Student: The target is a lipocalin-like domain-containing protein from Weeksellaceae.

Target sequence: MKTKLLGLSILISALFSAQKLDSKMIGCWKGTETDQQMEGMSKYWISCRQDDGKSILLFIALRDGEVIQQSTENGKWWTKDGKYYELHDYDGITDVYNYKLVGDNKVEYRSVELFGKPDTSYVFSDERIIETRKK

Starting minibinder: MVNVDELELLGEREIEVKGKKFIYGVFKTDEPEETIYYIVKKKDDGEYDEERALSIPPKKDTKVSDETIKNLGLDFMELVLEGFLSQ

The two are predicted to dock like this:
């Protein structure tokens, strides 16, 4: 009885020690990116990462001033070994990025895997949204 | 296409970008178990543009408040408008 309880306690402690989420990445972040994947393409997003590994993404892509993709989606996120994982619920694909915090309010990313395939060519950043409630 | 008369208005924001003014409202469904949010532009005639609403996925996580979703939607539209008008 006691040995089984000790084992359970150790397992619970190990789960807390093996945290899958970099707490500095929690919160809402906004970003823009232009011309990198395709000339004339601009992307705008807000990504909100919750402390339970759930996420919300608001996203729009324009090409030459016209909307070519507009999506809002639920997803999941986690971090491991300096990598940020972004699971898109709508297709089940996980994008993978190396990431680096620049101070408290900016993250720089470089892709590792996009659309299920290696791709290290995509770089971008986003910035923490500071609470803007003024009225 | 939405019918804003069947939705609850959470709030509006007037957004000014490069001297141009836009008004967006954020609406939600009245059904608490199937909450969907819509971001809808208010046209110059004062009516909402019900054919071009942006939806936010159904809220399945009670940690995110209606106020937070409203502000996210409005902040997103401001970001997009800044992008459009920077051309």
């Amino acid at each position: 009885m006691k040995t089984k309880l000790l084992g359970l306690s150790i397992l619970i402690s190990a789960l807390f020690s093996a945290q899958k989420l970099d707490s500095k990445m929690i919160g809402c972040w906004k970003g823009t990116e232009t011309d990198q994947q395709m000339e004339g393409m601009s992307k705008y997003w807000i990504s909100c990462r919750q402390d339970d590994g759930k996420s919300i993404l608001l996203f729009i892509a324009l090409r030459d001033g016209e909307v070519i993709q507009q999506s809002t989606e639920n997803g999941k996120w986690w971090t491991k070994d300096g990598k940020y994982y972004e699971l898109h619920d709508y297709d089940g694909i996980t994008d993978v990025y190396n990431y680096k915090l620049v101070g408290d309010n900016k993250v720089e990313y470089r892709s590792v895997e996009l659309f299920g395939k290696p791709d290290t060519s995509y770089v971008f950043s986003d910035e923490r949204i500071i609470e803007t409630r003024k009225k | 296409m939405v019918n804003v008369d069947e939705l609850e208005l959470l709030g509006e924001r007037e957004i000014e970008v490069k001297g141009k003014k836009f008004i967006y409202g954020v609406f939600k469904t009245d059904e608490p178990e199937e909450t969907i949010y819509y971001i809808v532009k208010k046209k110059d005639d004062g009516e909402y543009d019900e054919e071009r609403a942006l939806s936010i996925p159904p809220k399945k996580d009670t940690k995110v408040s209606d106020e937070t979703i409203k502000n996210l939607g409005l902040d997103f539209m401001e970001l997009v408008l800044e992008g459009f008008l920077s051309q």

Tutor: However plausible they seem, these structures and binding effects are computed predictions, not measurements.

Student: What's the verdict on V to F at binder position 64?

Tutor: Favourable: predicted binding improves, and this becomes the working design. In this loop, valine meets only target Q50, while phenylalanine also reaches target C48 and I56. The ring probably covers surface that valine is too short to reach.

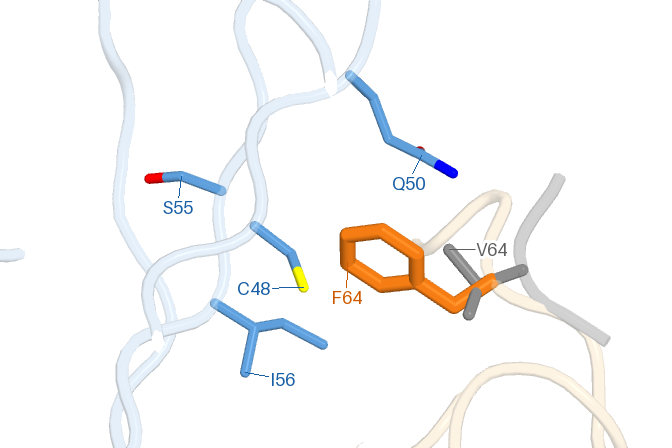
V to F at position 64, with the old side chain gray, the new one orange, and target C48, Q50 and I56 blue. In every panel, a dashed line is a polar contact in that particular model; the text counts only contacts that most of the models share.

Student: Assess whether P to H at 57, L to Y at 72 and G to V at 83 together damage binding.

Tutor: They do; predicted binding suffers badly. Loop residue H57 trades proline's packing for a backbone hydrogen bond to target N74. In the helix, Y72 keeps target C48 but loses I46 and L58, while V83 leans on target Y44. Lost hydrophobic packing may matter, but the blame can't be assigned to one swap.

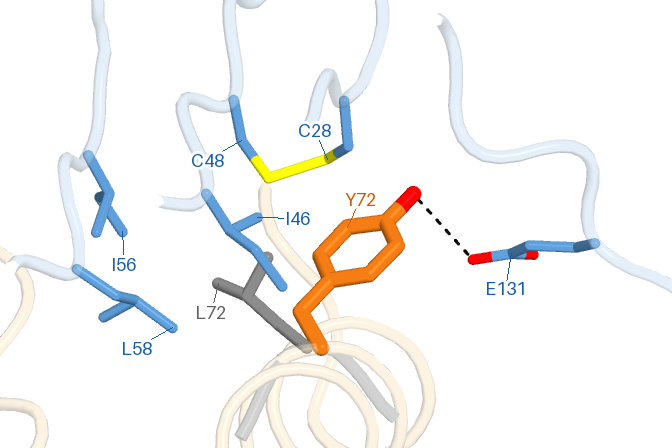
L to Y at position 72, with target I46, C48 and L58.

Student: Before I order D to V at 75, does it hurt binding?

Tutor: Yes, modelled binding suffers greatly. This helix aspartate only grazes target I46 and I129. Valine settles against I46, but binder P57 and K63 lose packing elsewhere. These small changes don't readily explain so large a drop.

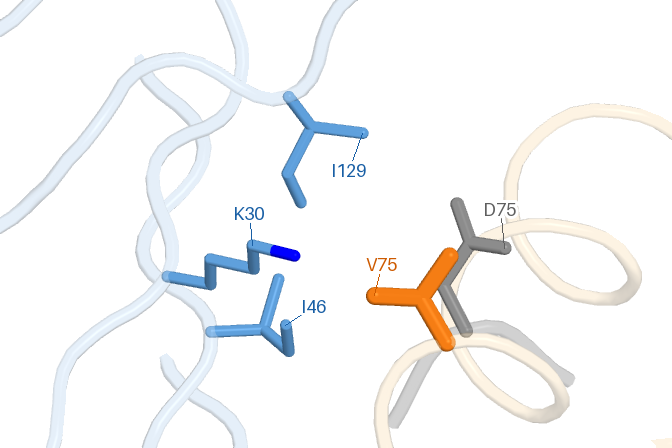
D to V at position 75, with target K30, I46 and I129.

Student: Does the mutant with P to N at 57 and F to A at 76 outperform the working design?

Tutor: No, it is predicted to underperform by far. From the helix, F76 covers target Y44 to I46 and L58 to I60, a largely hydrophobic patch where alanine reaches only L58. N57 also gives up most of proline's contacts. Either loss could be costly.

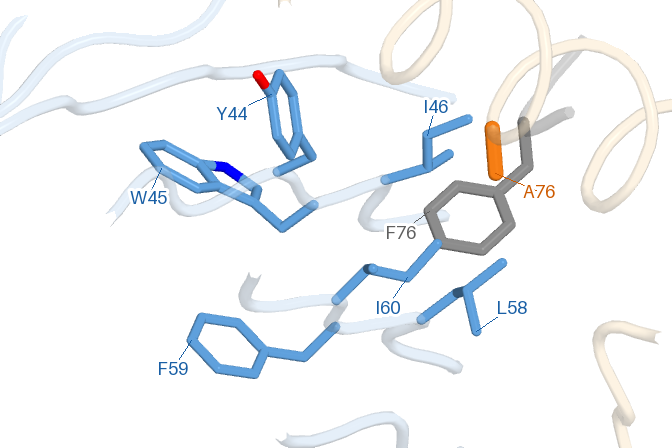
F to A at position 76, with target Y44, W45, I46, L58, F59 and I60.

Student: Is G to A at 83 a gain or a loss, in your view?

Tutor: A predicted loss. Alanine presses on target Y44, which glycine hardly brushes, but binder F76, L79 and V80 each lose a contact. Even a methyl group may nudge the helix out of its seat.

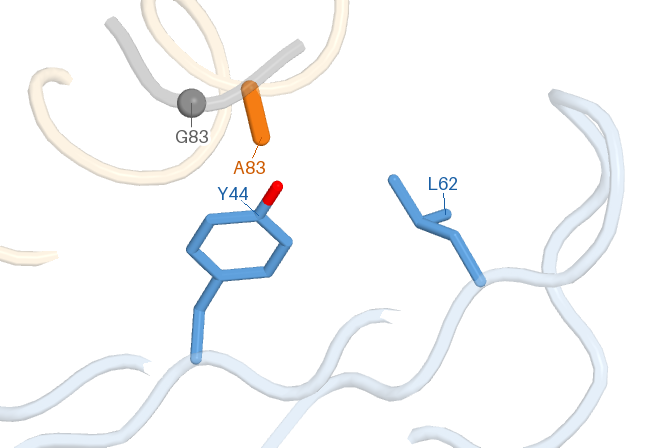
G to A at position 83, with target Y44 and L62.

Student: True or false: the mutant with L to H at 54, F to Y at 64 and L to Y at 79 binds less tightly than the working design.

Tutor: True, as modelled. Strand residue H54 and loop residue Y64 keep their predecessors' partners. Helix residue Y79 keeps target K30 and Y44 and exchanges T32 for G31, hydrogen bonding to its backbone. All three swaps add polar groups that may be costly to bury, though the contacts reveal no culprit.

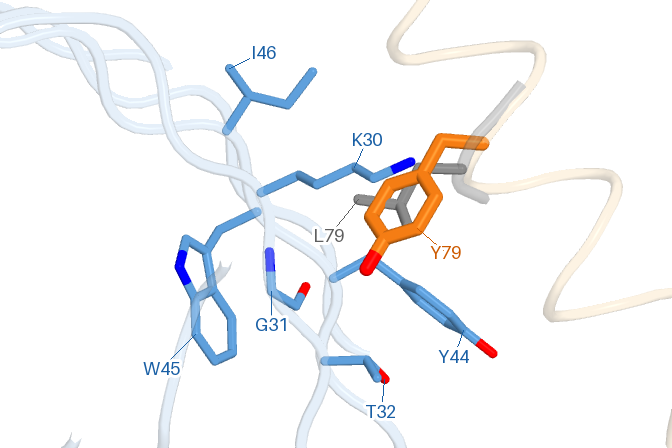
L to Y at position 79, with target K30, G31, T32 and Y44.

Student: What's the verdict on K to M at 63?

Tutor: Unfavourable, with weaker predicted binding. The loop lysine forms a salt bridge to target D51, lies against Q50 and D52, and makes a backbone hydrogen bond to Q50. Methionine holds no lasting contact, so this acidic stretch seems to want a polar partner.

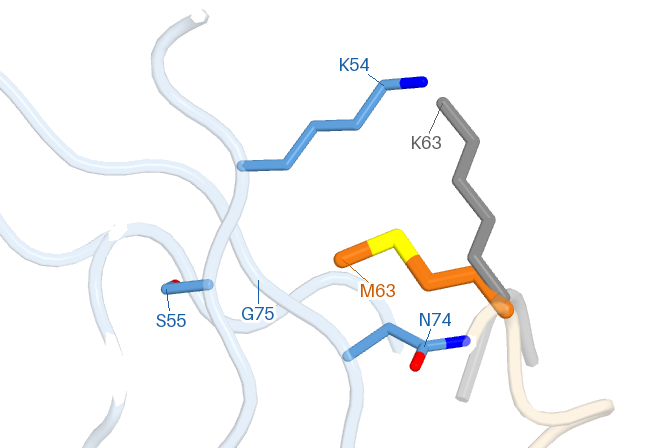
K to M at position 63, with the old binder laid onto the new pose near target K54, S55 and N74.

Student: Assess whether F to E at 84 damages binding.

Tutor: It doesn't; predicted binding improves, and E84 joins the working design. Phenylalanine, late in the helix, rests only on target G65. Glutamate lies against target Y44 and L62 and makes both side-chain and backbone hydrogen bonds to Y44. A carboxylate plausibly suits that tyrosine's hydroxyl.

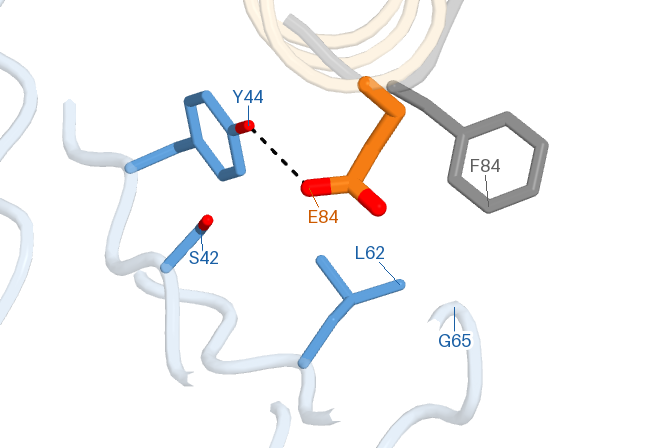
F to E at position 84, with target Y44, L62 and G65.

Student: Before I order I to F at 56, does it hurt binding?

Tutor: No, it's predicted to be essentially neutral, so isoleucine stays. From the binder's strand, either side chain rests on target L58, and the ring finds no additional partner.

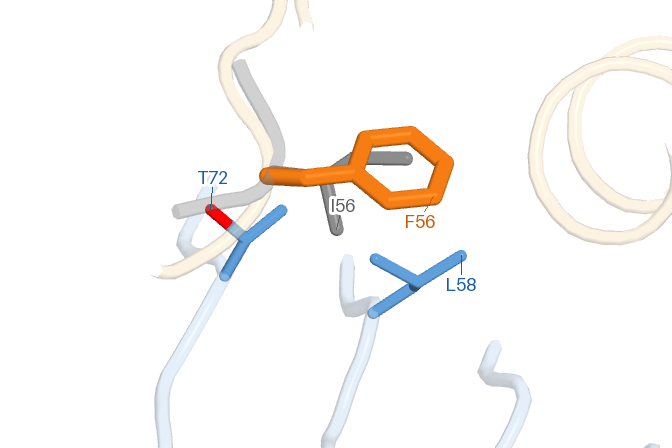
I to F at position 56, with target L58 and T72.

Student: Does K to Y at 63 with E to D at 84 outperform the working design?

Tutor: No, it underperforms in the prediction. Y63 keeps target Q50 and D52 but replaces the salt bridge to D51 with a hydrogen bond. The shorter D84 keeps its backbone bond to target Y44 but loses the side-chain bond and packing there. Charge, reach or both may matter.

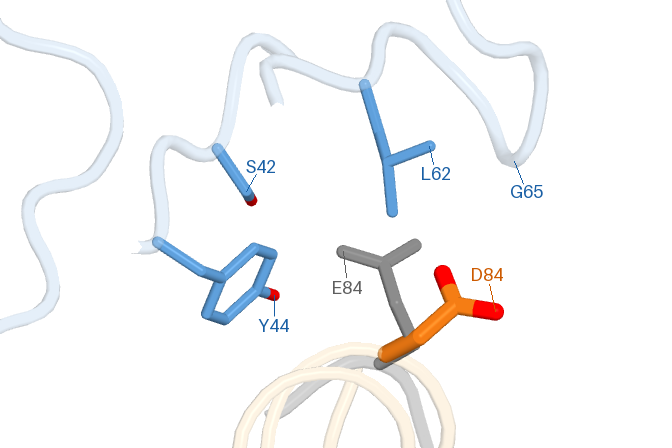
E to D at position 84, with target Y44 and L62.

Student: Is P to Y at 57 with F to L at 76 a gain or a loss?

Tutor: A predicted gain, and both swaps carry forward. Y57 retains packing on target T72 and a backbone hydrogen bond to N74, and adds one to T72, perhaps because it has the amide hydrogen that proline lacks. L76 keeps all of phenylalanine's partners except target F59. Their separate contributions are unknown.

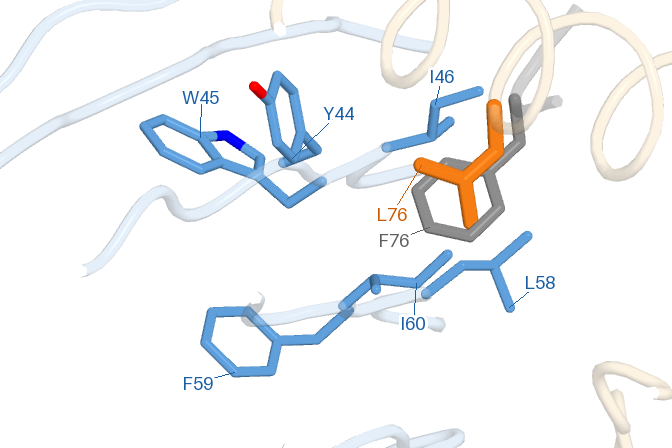
F to L at position 76, with target Y44, W45, I46, L58, F59 and I60.

Student: True or false: I to F at 56 weakens binding in this new working design.

Tutor: False; computed binding is roughly equal, and isoleucine stays again. Both residues meet only target L58, and the packing gained and lost elsewhere may cancel out.

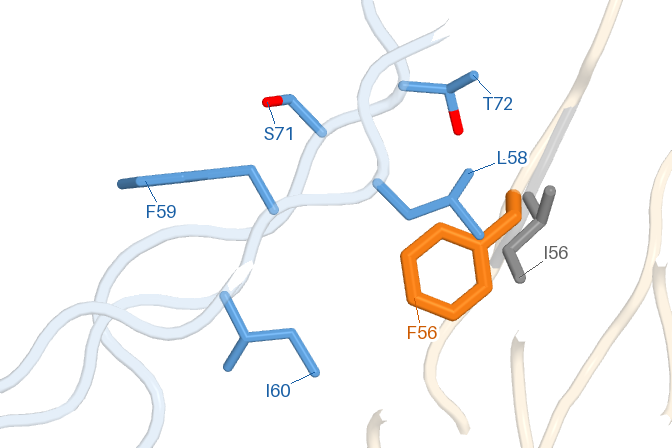
I to F at position 56, with target L58, I60 and S71.

Student: What's the verdict on P to F at 58?

Tutor: Unfavourable: binding is expected to weaken. The loop proline only skims the target, while phenylalanine lies on target I56 and L58. However, binder Y57 and K59 lose their backbone hydrogen bonds to target N74, suggesting that the ring displaces the loop.

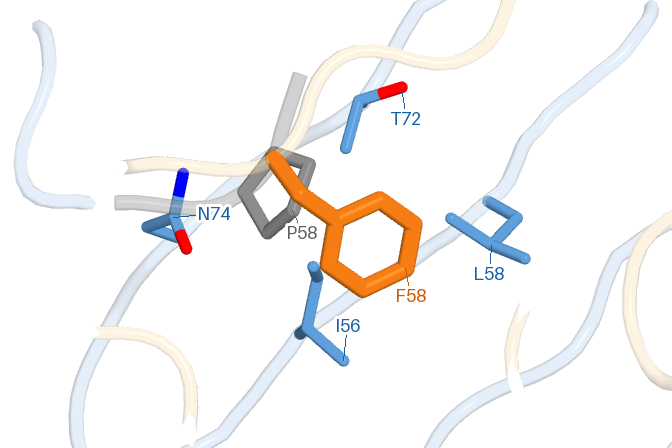
P to F at position 58, with target I56, L58 and N74.

Student: Assess whether I to F at 56 with Y to P at 57 damages binding.

Tutor: It does; predicted binding suffers. F56 still meets target L58, but P57 loses the backbone bonds to target T72 and N74, and binder K59 lets go of target N74 and D89. Since F56 alone is neutral here, proline is the likely cause.

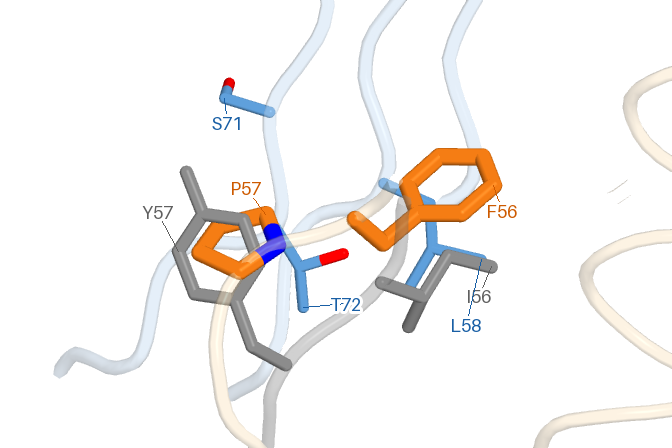
Y to P at position 57 and I to F at 56, with target L58, S71 and T72.

Student: Before I order I to S at 56 with D to E at 61, does the pair hurt binding?

Tutor: Yes, modelled binding suffers. Serine exchanges packing on target L58 for a hydrogen bond to T72, and loop residue E61 scarcely reaches target K54, where aspartate rests. Neighbouring bonds to target N74 and D89 also disappear. One new hydrogen bond apparently can't repay these losses.

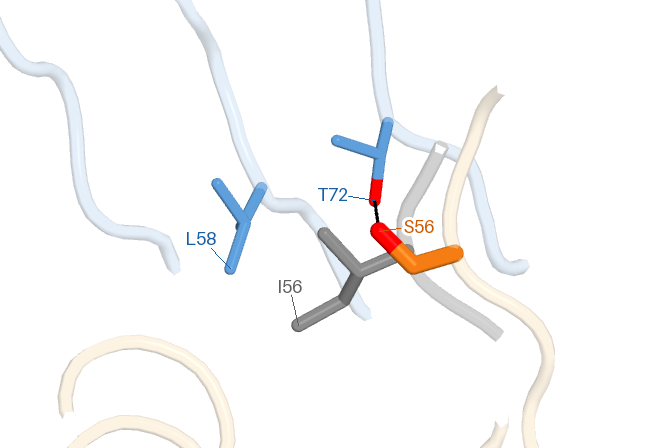
I to S at position 56, with target L58 and T72.

Student: Does the mutant with I to F at 56, T to N at 62 and G to L at 73 outperform the working design?

Tutor: Yes, it is predicted to, and all three swaps are kept. F56 now reaches target I60 and S71 as well as L58. In the loop, N62 loses threonine's faint contacts, while helix residue L73 brushes target L58, which glycine doesn't. F56 alone is neutral, so its companions probably contribute, perhaps by positioning the ring.

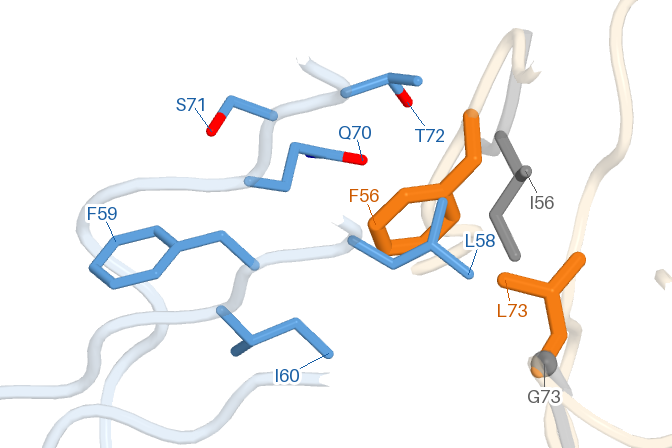
I to F at position 56 and G to L at 73, with target L58, I60 and S71.

Student: Is P to Y at 58 a gain or a loss?

Tutor: A predicted loss, so proline stays. It now nestles against target I56, L58 and T72, of which tyrosine keeps only I56. Backbone bonds to target Q70 and N74 also go. As with phenylalanine, a bulky replacement seems to disturb the neighbouring backbone.

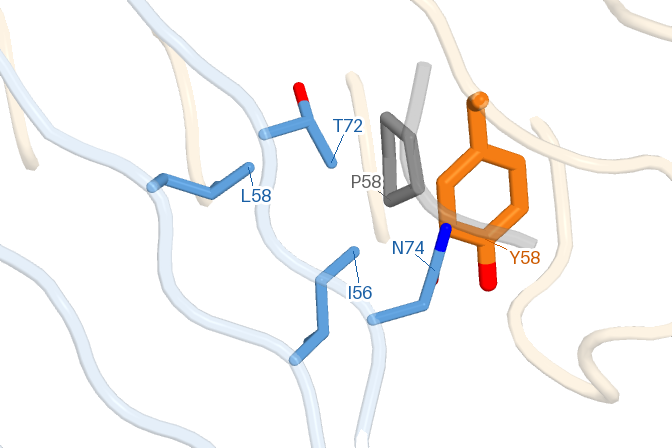
P to Y at position 58, with target I56, L58, T72 and N74.

Student: Which design ranks best overall?

Tutor: The one carrying F56, Y57, N62, F64, L73, L76 and E84, which is predicted to bind far better than the start.

Its sequence: MVNVDELELLGEREIEVKGKKFIYGVFKTDEPEETIYYIVKKKDDGEYDEERALSFYPKKDNKFSDETIKNLLLDLMELVLEGELSQ

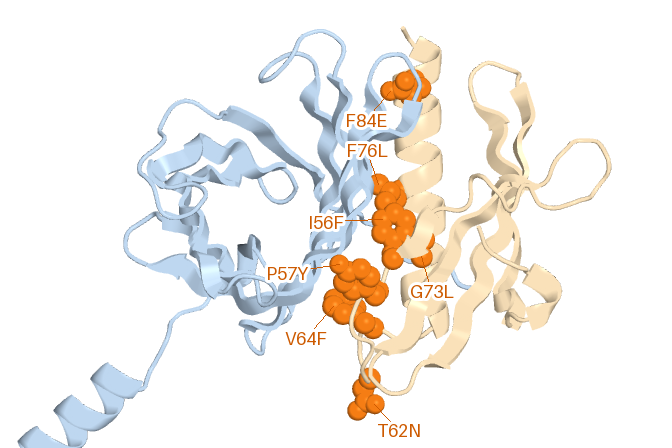
The final complex, with the target pale blue, the binder pale orange and side chains that differ from the start as orange spheres.

Student: So what does this target want from a binder?

Tutor: The predictions favour hydrophobic cover for its strands: binder F64 on target C48, Q50 and I56, a large nonpolar residue at 56 on target L58, and leucine or phenylalanine at 76 on the patch around target I46 and I60. Binder L72, L79 and V80 extend that cover.

Around it, they favour matched polar partners: binder E84 for target Y44, binder K63 for target D51, and backbone hydrogen bonds from binder S55, Y57 and K59 along target Q70, T72 and N74. They also favour keeping binder D75, which pairs with target R133 in the final model.

On the binder, they disfavour aromatics at 58, methionine at 63, valine at 75, even alanine at 83, and a return to proline at 57. Small residues at 56 or 76 also look risky, though they appear only alongside other swaps.